Mutating a nanobody against a DUF1036 domain-containing protein

The target is a DUF1036 domain-containing protein from Myxococcaceae.

Target sequence: MTTRKLMMAVGALAGLGFAMPAHAWVQFCNGTSATIWTAYSWRQTSCATGWAKRGWWSLTPGQCKIVYGPAITNRYSYYFAEGGGRTWSGPYYTCTPYAAFNLCDHQCFSPSRNLGYRQLDTGSYTNYTLTLRP

Starting nanobody, numbered sequentially along the chain: QVQLQESGGGVVGPGGSLRLACAFSGRSISSYIMAWFRQTPGEERDFVAAISSSGGVTSYGDFVEGRFTITRDNAKNTVNLQMNFLKPEDTADYYCAAKHATGPFGIYDYWGQGTQVTVSS

The predicted pose of the binder on its target:
């Protein structure tokens, strides 16, 4: 039905900036049987505290989404995920709004939770897929 | 070895001003993001302000509403918080904190002992 939309989404012009460039990305995949919601934090020097945070990406079972499109420039980044009675968490706490957000780390808009993020180590990769499993 | 020491707290009337200072010893602040937090008894710490290691980027908590200014002086190894138009709601212990510019988010490496600011109504 939406063949024209698919062509527009896929038909980004071959050329720098339109074809899905061979630049780095971080992708999350849902390896569970339930829908999950993910949040991601990355190194952002335009934020005074050095970090930005964004959520929520919903992922149905088996679905993948790119959560970070620029080249990976920092080995470490952070994520939180929840769904299907499970959480993926760690000891790196930040204020996380319930609503969708794209913020510098210092920002805290209500209603929110203080959620513990887990460290993602991408090593030396410029592209990285994290599959969230039970 | 490494210490943060706040000073400049005190009692002031509503609408008044105070200037807090934080001295960093044992390391140069040039590699650190410097920040101020505040806390009232029984509450979680609130973010007040931060300044990047370069000094070129600042951030403020929403409640600041343009009333506070964070600055750093790498030569003196200090960071300051100029607080203007103070309100009773600003009454709190104010803490200086430092995190390495390349360190993980959500974690500050060093904390001061705090300085009390009291705004009497």

Every structure and binding outcome here is a prediction from a modeled interface, not a measurement.

The first step combines p.Ile33Glu, p.Pro104Leu and p.Phe105Ala, and predicted affinity decreases sharply. In the starting binder, Ile33 in CDR1 rests on the target's Thr49. In CDR3, Pro104 lies against the target's Tyr78 and Tyr92, while Phe105 sits among those two, Ser41, Trp51, Thr94 and Tyr117. The variant has no reliable pose. Alanine probably leaves this largely aromatic patch unfilled, though any of the mutations could contribute.

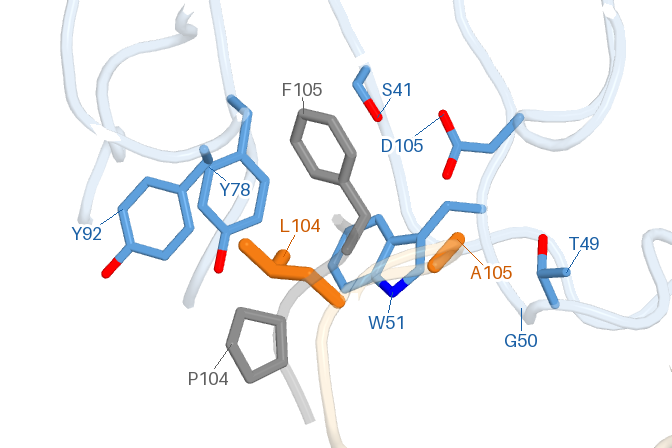
Close-up of p.Phe105Ala and p.Pro104Leu laid onto the earlier pose near target Trp51, Tyr78 and Tyr92, with old side chains gray, new ones orange and target residues blue. The close-ups each come from a single predicted structure, whose polar contacts are dashed; the discussion ignores those that don't recur across predictions.

With p.Ala50Thr and p.Phe105Leu, the binder is predicted to bind better. In CDR2, Ala50 only grazes the target's Ala48 and Thr49, whereas threonine settles against Ala48. Leu105 keeps the phenylalanine's partners and adds the target's Asp105, and the binder's Ser59 gains a hydrogen bond to the target's His106. Flexible, greasy leucine may fit the patch more comfortably, but the pair shares the credit. This becomes the best design so far.

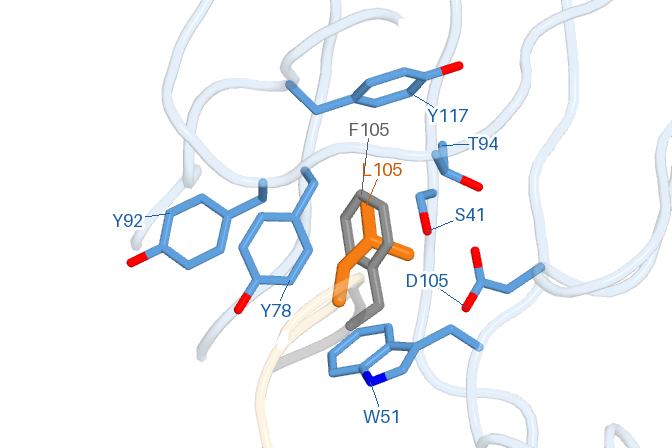
Close-up of p.Phe105Leu with target Trp51, Tyr78, Tyr92 and Asp105.

Next comes p.Gly106Arg in CDR3, and the predicted effect is strongly negative. The glycine just brushes the target's Tyr93 and Asp105, and with arginine no dependable pose emerges. A position with little contact can still matter: glycine may supply a backbone shape or clearance that a long side chain cannot.

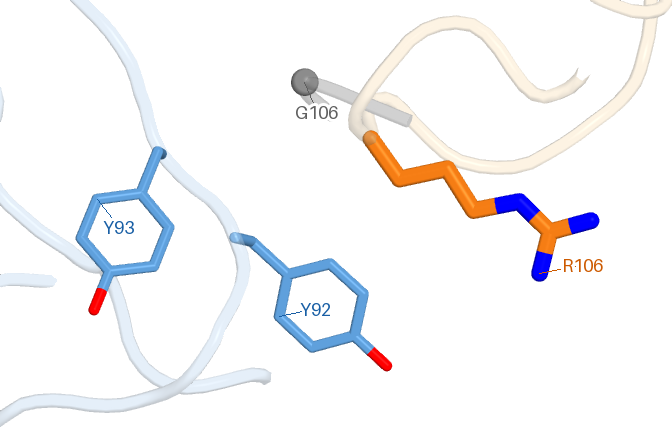
Close-up of p.Gly106Arg laid onto the earlier pose, with target Tyr92 and Tyr93.

Pairing p.Leu105Phe with p.Ile107Thr ranks far lower. The binder's Ile107, also in CDR3, lies against the target's Tyr92, and threonine trades that contact for a hydrogen bond between its backbone and that of the target's Tyr93. Phe105 loses Tyr92 too, suggesting that the new bond cannot make up for leaving this ring less covered.

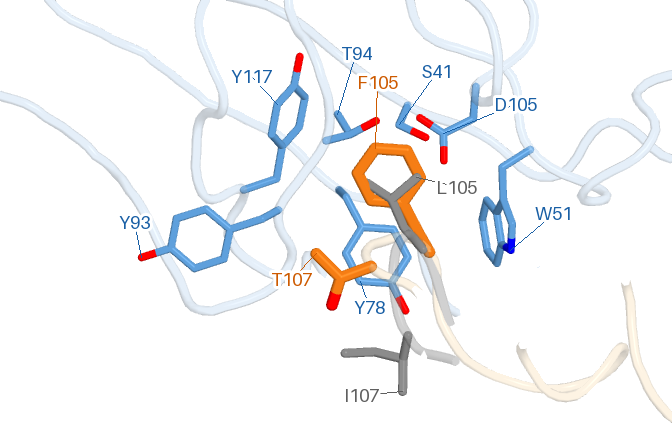
Close-up of p.Leu105Phe and p.Ile107Thr with target Trp51, Tyr78 and Tyr93.

The step carrying p.Ala101Glu and p.Leu105Phe is predicted to bind much worse. In the best design so far, the backbone of Ala101 in CDR3 hydrogen-bonds to the target's Arg43. The variant cannot be placed with confidence, so contacts cannot say whether the new charge or the returning ring is responsible.

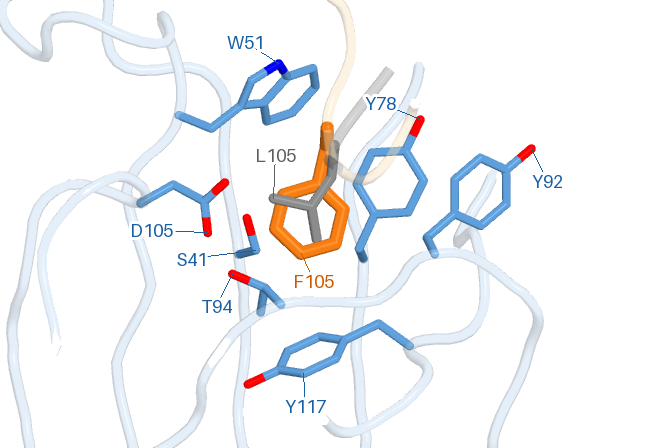
Close-up of p.Leu105Phe with target Trp51, Tyr78 and Tyr92.

For p.Gly103Phe, p.Leu105Met and p.Ile107Ser together, predicted affinity is far lower. The binder's Gly103 hydrogen-bonds through its backbone to the target's Trp51, while Leu105 and Ile107 both touch the target's Tyr92. Changing all three yields no trustworthy pose. Crowding at 103 and lost hydrophobic contact at 107 are plausible but inseparable causes.

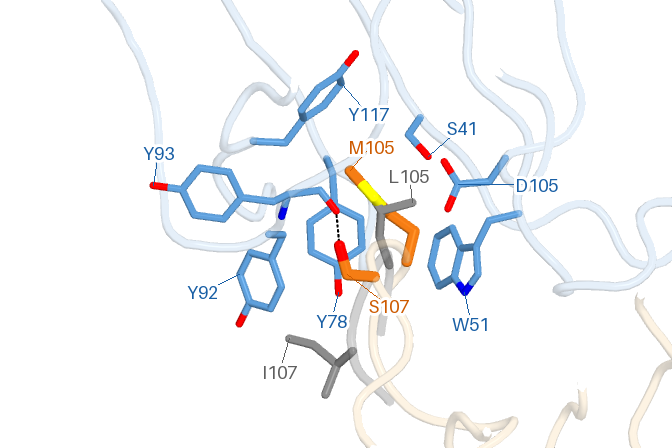
Close-up of p.Leu105Met and p.Ile107Ser with target Trp51, Tyr92 and Tyr93.

Combining p.Ile33Asp with p.Gly106Ile has a large negative predicted effect, again without a reliable pose. Aspartate replaces the hydrophobic contact on the target's Thr49 with a charge. Isoleucine, like arginine earlier, adds bulk at the binder's position 106, which fits a need for glycine without isolating it.

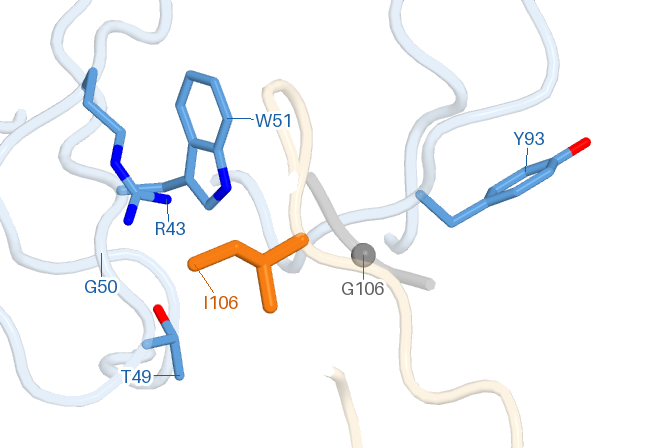
Close-up of p.Gly106Ile laid onto the earlier pose, with target Arg43, Trp51 and Tyr93.

On its own, p.Pro104Leu ranks much lower. Leucine touches the target's Tyr92 just as proline does, but the binder's neighboring Leu105 loses the target's Thr94. Proline restricts the backbone, so it may help by holding the loop in a shape that seats the next residue.

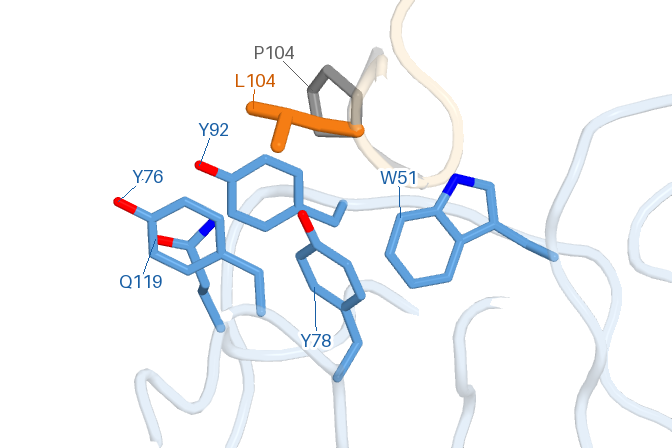
Close-up of p.Pro104Leu with target Trp51, Tyr78 and Tyr92.

With p.Gly103Leu alone, predicted affinity decreases steeply. The glycine's backbone bond to the target's Trp51 gives way to a model with no dependable pose. Hydrophobicity is apparently not enough beside this aromatic patch, perhaps because there is no room for a side chain.

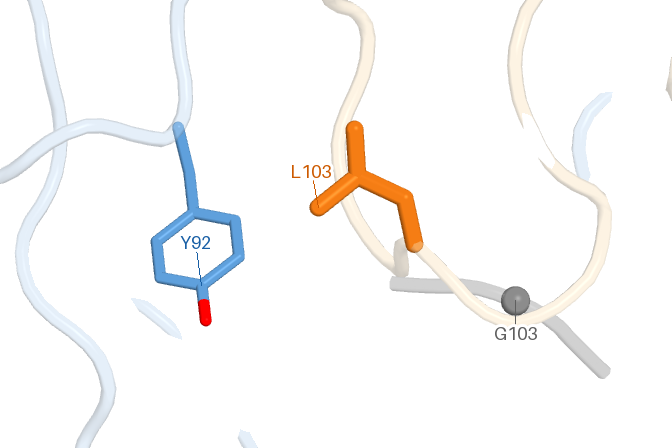
Close-up of p.Gly103Leu with target Tyr92.

Another mutation at that position, p.Gly103Glu, is predicted to bind far worse. The pose is again uncertain. Since charged and greasy replacements fare alike, the likely requirement is glycine's small size or backbone freedom.

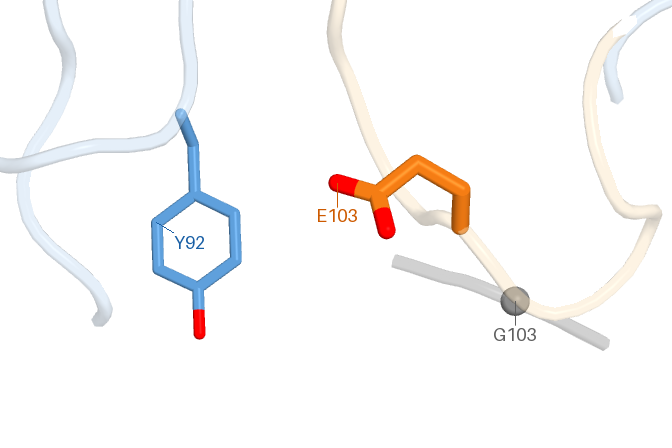
Close-up of p.Gly103Glu with target Tyr92.

In CDR1, p.Ile33Ser gives lower predicted affinity. Isoleucine leans on the target's Thr49, while the shorter serine hardly reaches Ala48 and Thr49. The binder's Lys99 picks up contact with Thr49, but this apparently does not replace a hydrophobic side chain against that target loop.

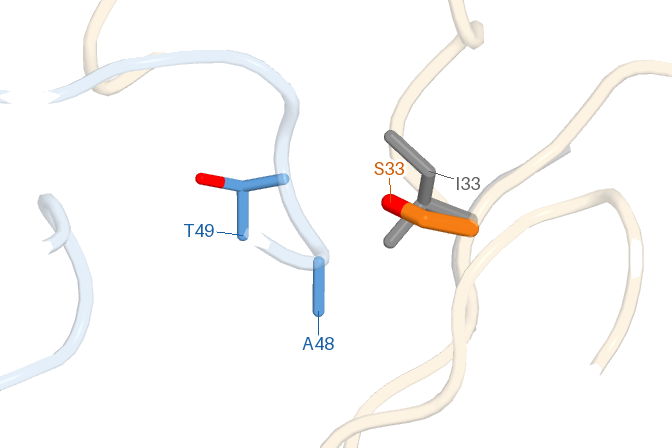
Close-up of p.Ile33Ser with target Ala48 and Thr49.

In CDR2, p.Ser59Ala increases predicted affinity. Serine both touches and hydrogen-bonds to the target's His106, and alanine keeps only the touch. The contacts do not explain the gain, although a hydrogen bond can be worth little when its partners must give up water to form it. Ala59 joins Thr50 and Leu105 in the best design so far.

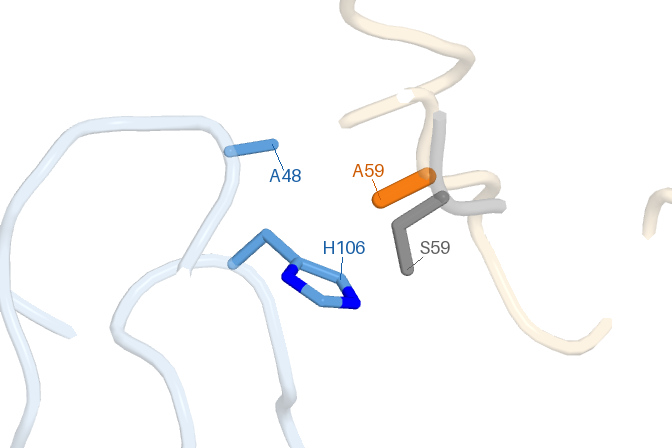
Close-up of p.Ser59Ala with target Ala48 and His106.

The pair p.Gly103Thr and p.Leu105Ile has a strongly negative predicted effect. Thr103 retains the backbone bond to the target's Trp51, but Ile105 loses leucine's contacts with the target's Tyr92 and Tyr117. Both new residues branch close to the backbone, which may strain the loop or shorten its reach. Keeping the hydrogen bond is evidently not sufficient.

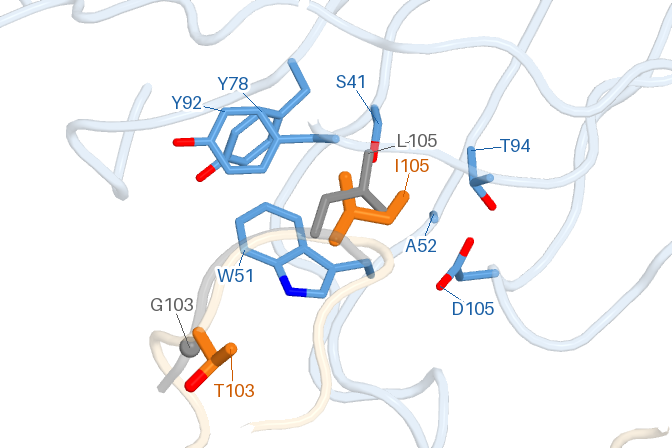
Close-up of p.Leu105Ile and p.Gly103Thr with target Trp51, Tyr78 and Tyr92.

Made singly, p.Leu105Phe is predicted to bind much worse. Phenylalanine keeps all of leucine's present partners and also reaches the target's Ser41, so lost contacts are not the explanation. The rigid ring may simply fit less well. This isolates a preference for leucine that earlier combinations only suggested.

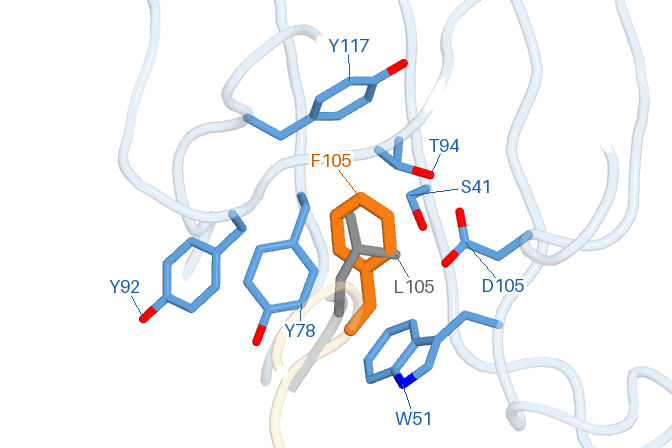
Close-up of p.Leu105Phe with target Ser41, Trp51, Tyr78 and Tyr92.

The step with p.Thr50Ala, p.Ala59Gly and p.Ala101Glu ranks higher. The binder's positions 50 and 59 ease away from the target's Ala48 and His106, respectively, and its framework Asp62 gains contact with the target's Phe109. Smaller CDR2 residues may let the binder settle differently. Glu101 keeps the backbone bond to the target's Arg43, and although its charge could suit arginine, no salt bridge is seen. Its earlier poor showing may therefore owe more to the accompanying Phe105. All three mutations enter the best design so far, with none individually credited.

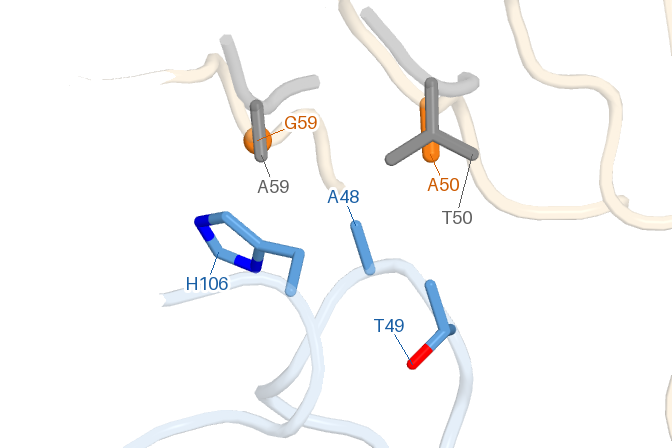
Close-up of p.Ala59Gly and p.Thr50Ala with target Ala48, Thr49 and His106.

With p.Ser52Glu, p.Thr58Arg and p.Pro104Tyr, predicted affinity is much lower. The binder's Ser52 and Thr58 in CDR2 only skim the target's Ala48, and Pro104 rests on the target's Tyr92. No reliable pose remains. Losing proline fits the earlier result at 104, but the large charged residues could also interfere.

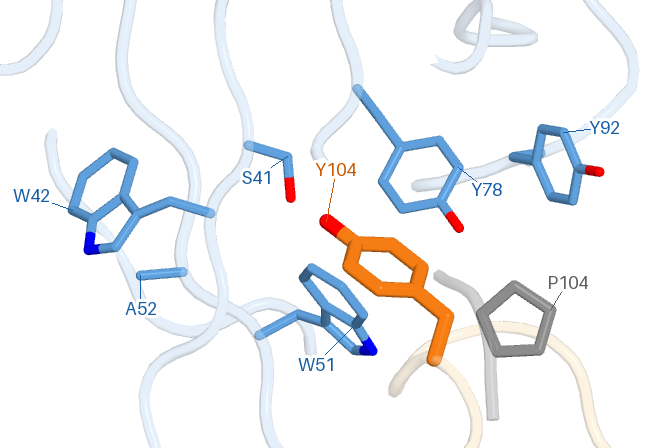
Close-up of p.Pro104Tyr laid onto the earlier pose, with target Trp51, Tyr78 and Tyr92.

Applied to the design carrying Gly59 and Glu101, p.Leu105Phe ranks far lower. The ring again adds the target's Ser41 to leucine's partners, but now the binder's Gly103 loses its backbone bond to the target's Trp51. The extra bulk may displace the neighboring backbone.

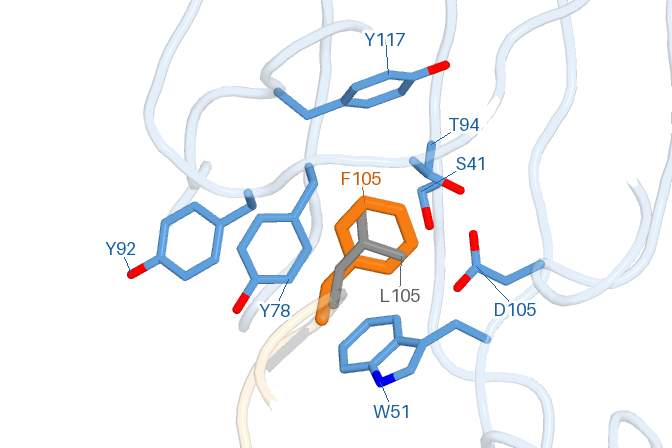
Close-up of p.Leu105Phe with target Ser41, Trp51, Tyr92 and Tyr117.

The best design overall carries p.Ser59Gly, p.Ala101Glu and p.Phe105Leu, with position 50 back at alanine. It is predicted to bind far better than the start, and its interface is modeled with confidence.

Final sequence: QVQLQESGGGVVGPGGSLRLACAFSGRSISSYIMAWFRQTPGEERDFVAAISSSGGVTGYGDFVEGRFTITRDNAKNTVNLQMNFLKPEDTADYYCAAKHETGPLGIYDYWGQGTQVTVSS

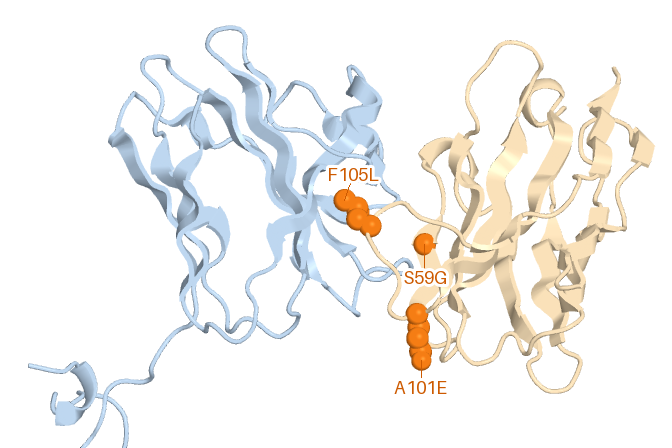
The whole final complex, with the target pale blue, the binder pale orange and side chains that differ from the start as orange spheres.

The predictions favor a binder whose CDR3 fits the target's aromatic patch of Trp51, Tyr78, Tyr92 and Tyr117. They favor leucine at binder position 105, with Pro104 and a hydrophobic Ile107 against the target's Tyr92, and glycine at 103 and 106. Backbone hydrogen bonds run from binder positions 101 and 103 to the target's Arg43 and Trp51, and glutamate is accommodated at 101.

Around that core, the predictions favor hydrophobic Ile33 on the target's Thr49 and a small residue without a hydroxyl at binder position 59. The binder's Val57 meets the target's Cys47 and Ala48, its Phe47 meets His106, and its Asp62 meets Phe109, though none of these three is mutated here. The changes to avoid are adding side chains at 103 or 106, replacing Pro104, restoring the ring at 105, and making 33 or 107 polar, although the evidence at 107 comes only from combined mutations.